Mutating an antibody against a Halobiforma DUF7344 protein

The target is a DUF7344 domain-containing protein from Halobiforma.

Target sequence: MAPALDGHDDRDDSQDRGSNGADGSTLPVDAVFDVLASSRRRAVIGHFLERSSADEVPIDDLVDAVARADESNRDAVEIDLRHHHLPALADYGIVALEWTNDRVRYRESPAVERCLEVAADSRLEST

Starting antibody Fv, numbered sequentially along its heavy (H:) and light (L:) chains, with target residues left unprefixed: VH: EVQLQQSGAEVVRSGASVKLSCTASGFSLTSLAMHWVKQRPEKGLEWIGWISTRGLALYVPKFQGKATMTADTSSNTAYLQLSSLTSEDTAVYYCNALYYDGDKLFDYWGQGTLVTVSA VL: DIVMTQSQKFMSTSVGDRVSITCKASQNVGINVAWYQQKPGQSPKLMIYSASKRYTGVPDRFTGSGSGTDFTLTISNMQSEDLADYFCQQRGGSIWTFGAGTKLELK

Co-folded model of the target and the binder:
Amino acid sequence: MAPALDGHDDRDDSQDRGSNGADGSTLPVDAVFDVLASSRRRAVIGHFLERSSADEVPIDDLVDAVARADESNRDAVEIDLRHHHLPALADYGIVALEWTNDRVRYRESPAVERCLEVAADSRLEST
Amino acid sequence: EVQLQQSGAEVVRSGASVKLSCTASGFSLTSLAMHWVKQRPEKGLEWIGWISTRGLALYVPKFQGKATMTADTSSNTAYLQLSSLTSEDTAVYYCNALYYDGDKLFDYWGQGTLVTVSA
Amino acid sequence: DIVMTQSQKFMSTSVGDRVSITCKASQNVGINVAWYQQKPGQSPKLMIYSASKRYTGVPDRFTGSGSGTDFTLTISNMQSEDLADYFCQQRGGSIWTFGAGTKLELK
């Protein structure tokens, strides 16, 4: 990768970028809830958060993972992911669709990840 | 440069079928899905559906049975067939390709095809 | 179906004005909203996607805002070439829908 200009060293001004939410690190609350409202979007993010997952995967791997997770017809899952969920996650900046939409790279969303962690902790407490 | 070239205007009789085409240049349909959009005067834009590179299609329910989307990757052409035409089908029909490359969205539209359904 | 409501069908404006076009979704769509411009005899042209991101080549005077259910397209310093129909579109559901449009007219 070509080196970035080290002269725009915005580490000392990082809050200027983050304060606007324009860099994609802060989602509005409505966006976080929209992401989390879909079990298929949660499964996509969960796949990336697994220790063994690469930060870039073929779309077919996500389709397979989601279809296994919700025990659904693979073609229906593929339609839903390719048309709806992956574009939505890309618009949120949570993923980048690489090249012809055949690969997906995870970009992270701290707010969504934190909410998923809280949901997991709540399940453990309800024995 | 990506371009979507649609077939010419059609005048067709009520009850007949018509098949519209949308030919892509500057990219391959093996790589991108195609959307179709209907526009009637004073009725605005209606999304018809989406067809994947593998021929998997999603239709708005009101268009199921009315519209059939197909693609021929060897000719780089997508098709929209409209059956059992009525006056409600008189409209301009657009093909639209949405394309993500990394963090960027690219949005390409054909020029539209006017379909006029005569009694 | 997610309904997108543009409450004003027409808006009168003058060159140089600041114009705000609103769109309301019938349910939470997050930021999955686009704005299209359409002039007579032309196909729609994408202006804004992801609620606030300008499409390539769109002038800085166009800004999009909102999340959830309430969305706004704002044109600062309106120019004569900006007179057109403007449609919002939601992509938050599996079935995509457009608003009915808002036509900008000269006063």

Nothing here comes from a binding experiment; every structure and effect is a prediction.

We begin with L:W96->Y, and predicted binding worsens sharply. This CDR-L3 tryptophan rests against H83, a histidine in a target helix, and with tyrosine the model finds no reliable pose. The smaller ring may cover the histidine less well.

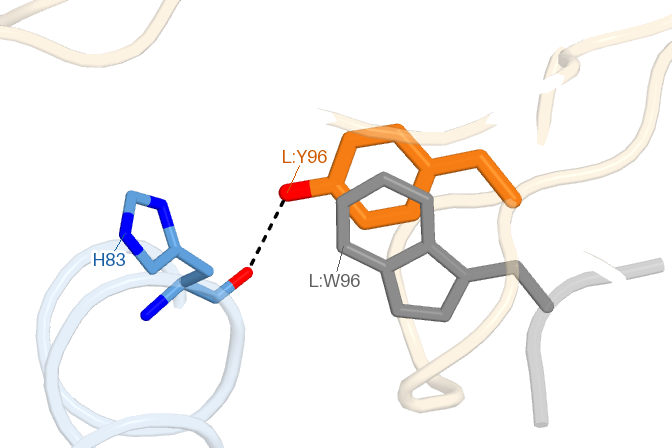
L:W96->Y beside target H83, with the old side chain gray, the new one orange and target residues blue. These views use one predicted model apiece and draw its polar contacts as dashes; some don't hold up in repeat predictions, and the text doesn't count them.

In the next variant, H:L32->A makes the binder far less sticky in the prediction. The CDR-H1 leucine has no lasting contact with the target, yet the alanine version fails to dock convincingly. The contacts don't explain the loss.

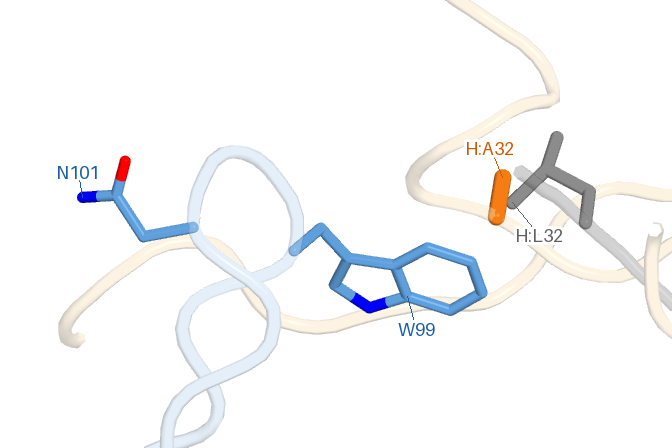
H:L32->A with target W99 and N101.

For this binder, H:Y100->F is predicted to hinder binding severely. The CDR-H3 tyrosine lies against P87, A90 and L97 and hydrogen bonds to D91. Phenylalanine keeps the ring but lacks the hydroxyl, and no dependable pose remains, suggesting that the bond to D91 matters.

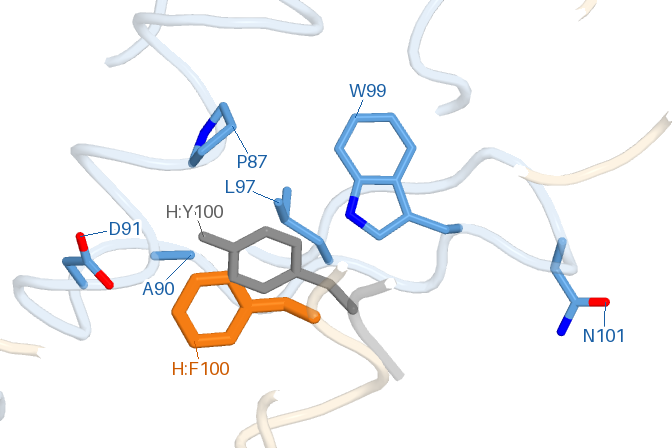
H:Y100->F among target P87, A90, D91 and L97.

Next comes L:G92->L, and computed binding falls steeply. This CDR-L3 glycine hydrogen bonds to H84 through its backbone, while the leucine variant has no clear placement. A bulky side chain may crowd that close approach or disfavor a backbone shape that glycine allows.

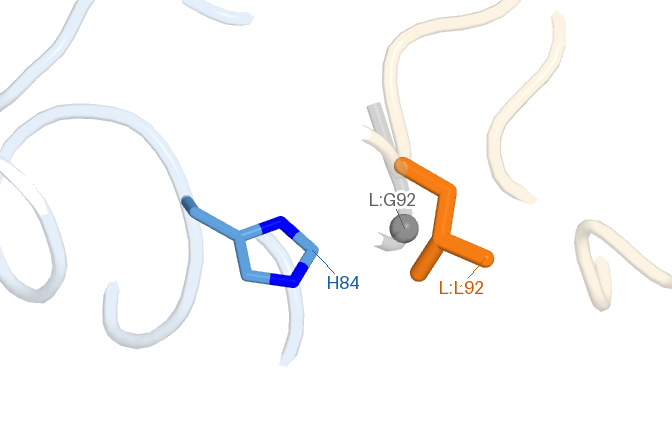
L:G92->L beside target H84.

The mutation H:L98->I leaves the binder about as sticky as before in the model. Neither residue keeps in touch with the target from this CDR-H3 position. The pose shifts and H:Y99 loses contact with T100, apparently at little cost, so the starting antibody remains the best design so far.

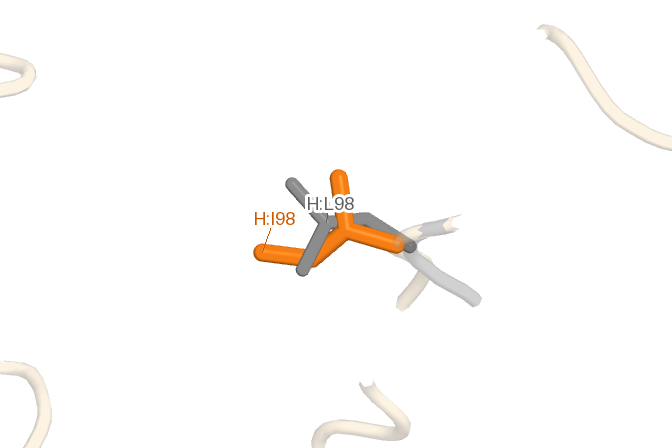
H:L98->I, with no target residue close enough to draw.

H:L32->P is predicted to be roughly binding-neutral. Proline grazes W99, and the pose moves: H:S31 now leans on W99 and hydrogen bonds to its backbone, while L:K53 bonds to the backbone of D91. These additions bring no clear gain, and the mutation is not kept. Since proline is tolerated where alanine is not, the position may influence loop shape without needing leucine itself.

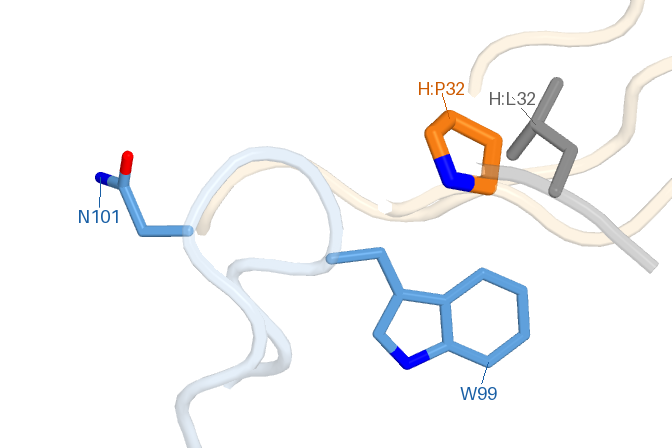
H:L32->P with target W99 and N101.

With L:I31->T, predicted binding drops a long way. The CDR-L1 isoleucine sits against Y92, and threonine leaves the complex without a trustworthy pose. Both side chains are branched, but threonine is smaller and polar, probably a poorer partner for the aromatic ring.

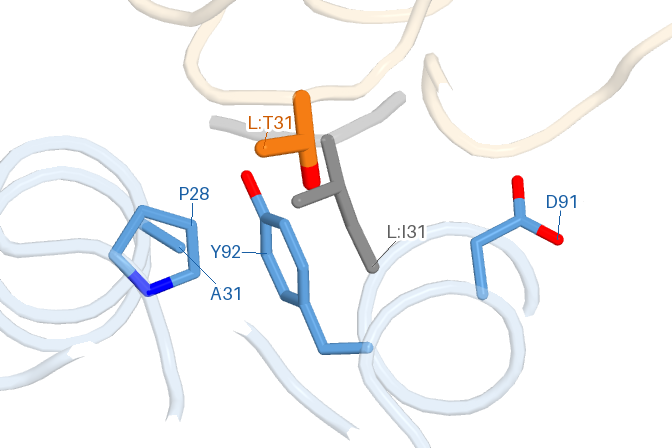
L:I31->T with target P28, A31, D91 and Y92.

In this variant, H:A57->G is expected to make the binder much less sticky. The CDR-H2 alanine only brushes I79, yet with glycine the docking becomes uncertain. So light a contact hardly explains that. Extra flexibility might unsettle the neighbors H:L56 and H:L58, which both press on I79.

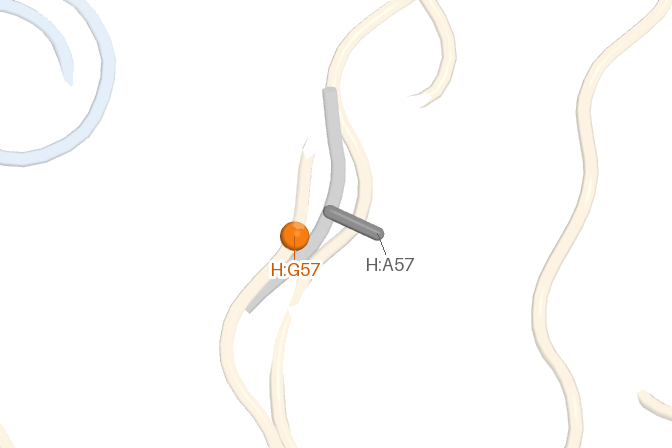
H:A57->G, with no target residue near enough to show.

The mutation H:K104->R helps predicted binding. Both residues are positive, and neither makes a steady target contact from this spot in CDR-H3. Elsewhere, L:S67 gains a hydrogen bond to D30 and L:S94 settles against H84, while L:S50 stops packing on D91. The benefit seems indirect, and its cause is unclear. This becomes the best design so far, and H:R104 is carried forward.

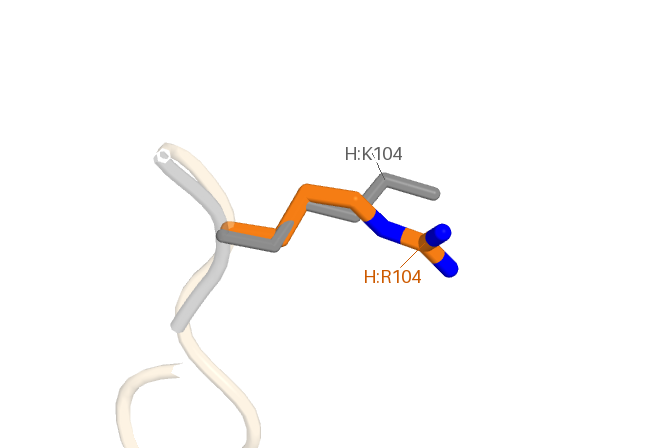
H:K104->R, with no target residue within drawing range.

On that background comes H:D101->I, and modelled binding worsens. The CDR-H3 aspartate sits near the similarly negative E98, so removing its charge might seem useful, but isoleucine only skims L97, E98 and T100. The pose shifts, giving hydrogen bonds from the L:I31 backbone to Y92 and from L:W96 to H83. Meanwhile, L:N32 loses its packing and hydrogen bond with Y92, and L:N28 its bond to the D30 backbone. Those losses may outweigh any relief from repulsion.

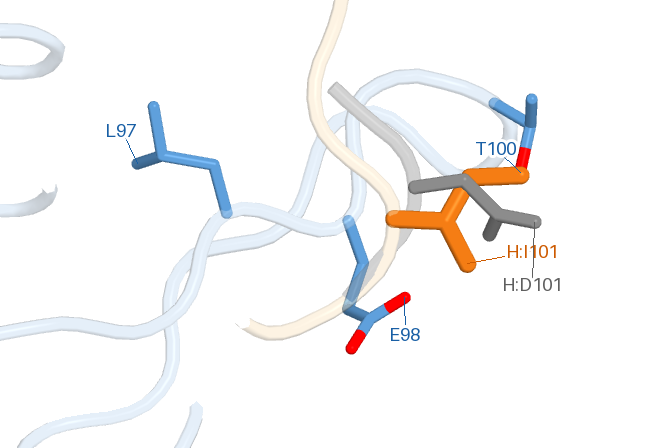
H:D101->I with target L97, E98 and T100.

H:L58->V renders the binder far less sticky by prediction. This CDR-H2 leucine touches both I79 and H83, and the valine variant finds no settled pose. Valine is also hydrophobic, but is probably too short to bridge these residues on successive helical turns.

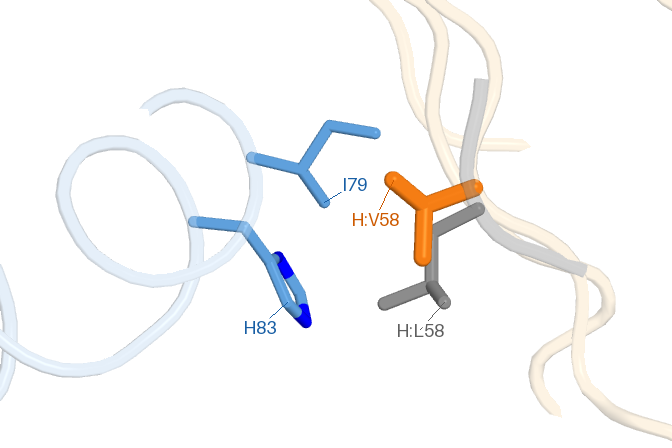
H:L58->V laid onto the earlier design's pose, with target I79 and H83.

For this binder, L:W96->S is predicted to hinder binding badly. Serine removes the ring that lies against H83, and no convincing complex forms. Together with the tyrosine result, this suggests that the histidine prefers a broad aromatic surface.

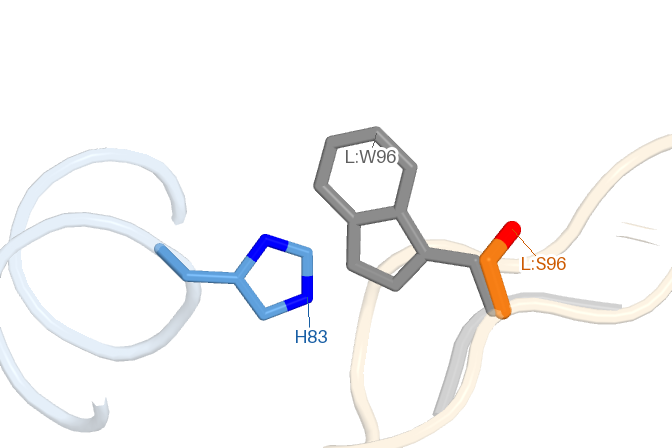
L:W96->S laid onto the earlier design's pose, beside target H83.

Next is L:N32->Q, and predicted binding improves greatly. In the best design so far, this CDR-L1 asparagine touches A88 and Y92 and hydrogen bonds to Y92. Glutamine, one carbon longer, keeps the A88 contact and bonds to D91 instead. The extra reach plausibly lets its amide donate to the acidic side chain.

The surroundings adjust too. The L:I31 backbone now bonds to Y92, H:S31 meets T100, and L:N28 trades its bond to the D30 backbone for one to D34, while L:S67 lets go of P28 and D30. The new best design so far carries both H:R104 and L:Q32.

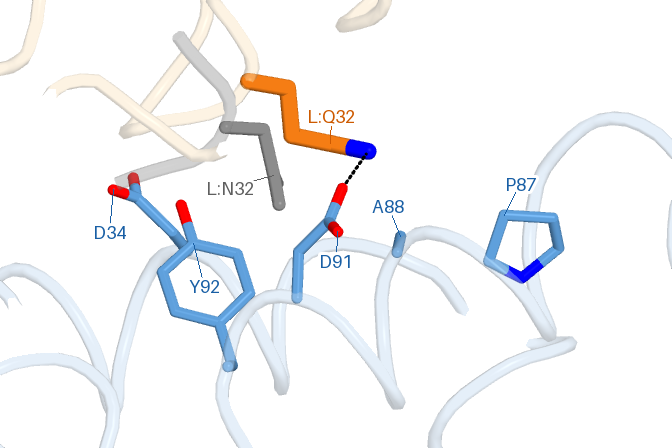
L:N32->Q with target D34, P87, A88, D91 and Y92.

Tried on this background, L:W96->Y makes the binder less sticky in the model. Tryptophan here both packs against H83 and hydrogen bonds to it. Tyrosine keeps the packing and bonds to the histidine's backbone, but H:Y100 loses contact with P87 and L:N28 its bond to D34. A pose survives this time, perhaps because the rest of the interface is firmer, yet tryptophan is still preferred.

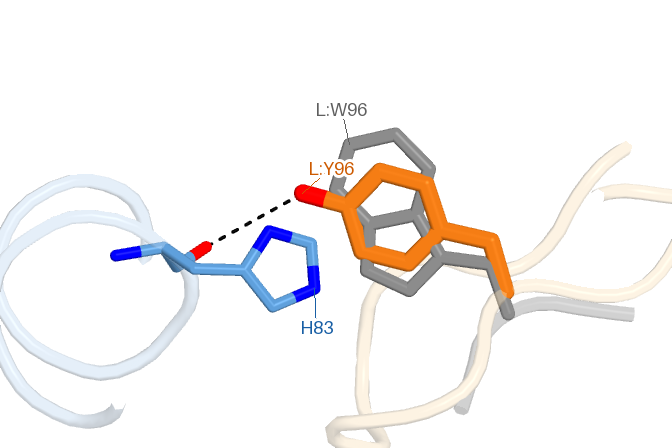
L:W96->Y in the updated design, beside target H83.

H:Y100->E is expected to hinder binding heavily. The tyrosine still contacts P87, A90, D91 and L97, and now also shares a backbone hydrogen bond with W99. With glutamate, no credible pose emerges. It removes the ring and would bring a negative charge near D91. Considering phenylalanine as well, the site appears to want both a ring and a hydrogen bond donor.

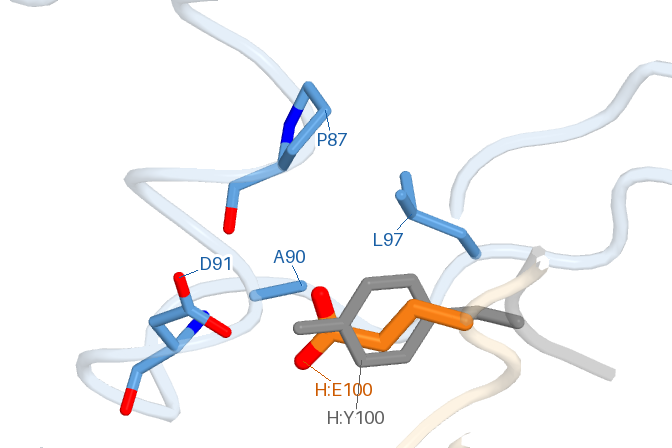
H:Y100->E laid onto the earlier design's pose, with target P87, A90, D91 and L97.

With H:S28->T, computed binding holds about level. Neither serine nor threonine keeps a target contact from this CDR-H1 position, so the added methyl group seems to make little difference. The mutation is not kept.

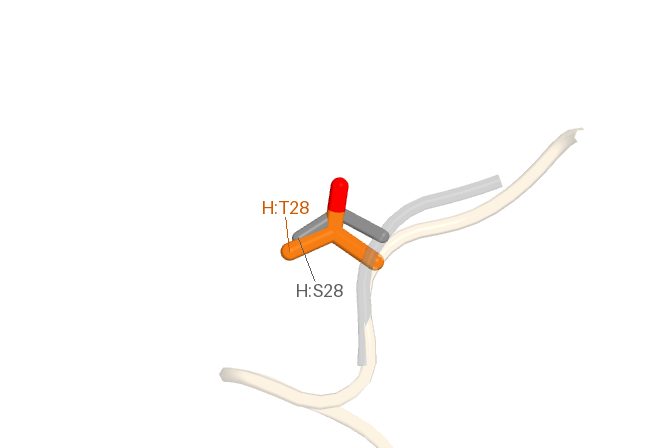
H:S28->T, with no target residue close enough to appear.

The best design overall combines H:K104->R and L:N32->Q. It has a confidently modelled interface and is predicted to bind far better than the starting antibody.

Final sequence: VH: EVQLQQSGAEVVRSGASVKLSCTASGFSLTSLAMHWVKQRPEKGLEWIGWISTRGLALYVPKFQGKATMTADTSSNTAYLQLSSLTSEDTAVYYCNALYYDGDRLFDYWGQGTLVTVSA VL: DIVMTQSQKFMSTSVGDRVSITCKASQNVGIQVAWYQQKPGQSPKLMIYSASKRYTGVPDRFTGSGSGTDFTLTISNMQSEDLADYFCQQRGGSIWTFGAGTKLELK

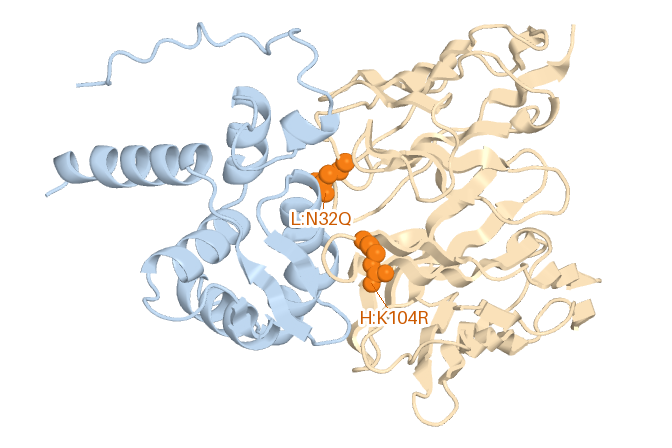
The whole final complex, with the target pale blue, the binder pale orange and the changed side chains as orange spheres.

The predictions favor a binder that covers the target's helical surface around I79 and H83 with large aromatic and hydrophobic side chains. H:W47, H:W50 and L:W96 surround H83, H:L58 bridges it to I79, and H:L56 extends the cover to D75 and E78. Of these, only L:W96 and H:L58 were varied, and both prefer their full size. Glycine at L:92 suits the close backbone approach to H84.

Around D91, the predictions favor neutral hydrogen bond donors with enough reach: tyrosine at H:100 and glutamine at L:32, alongside L:S50. Neighboring Y92 suits the hydrophobic L:I31. CDR-H3 also makes backbone bonds to L97 and W99, and salt bridges join H:D103 to R107 and H:R54 to E78, though neither bridge was tested. Arginine is favored at H:104, without a direct contact to account for it.

The changes to avoid, by these predictions, are shrinking the side chains on H83, adding bulk at L:G92, making L:I31 smaller and polar, and stripping the hydroxyl or ring from H:Y100. Isoleucine in place of H:D101 is also disfavored, despite the nearby like charge. Even positions with little or no contact need care, as alanine at H:32 and glycine at H:57 both carry large predicted costs.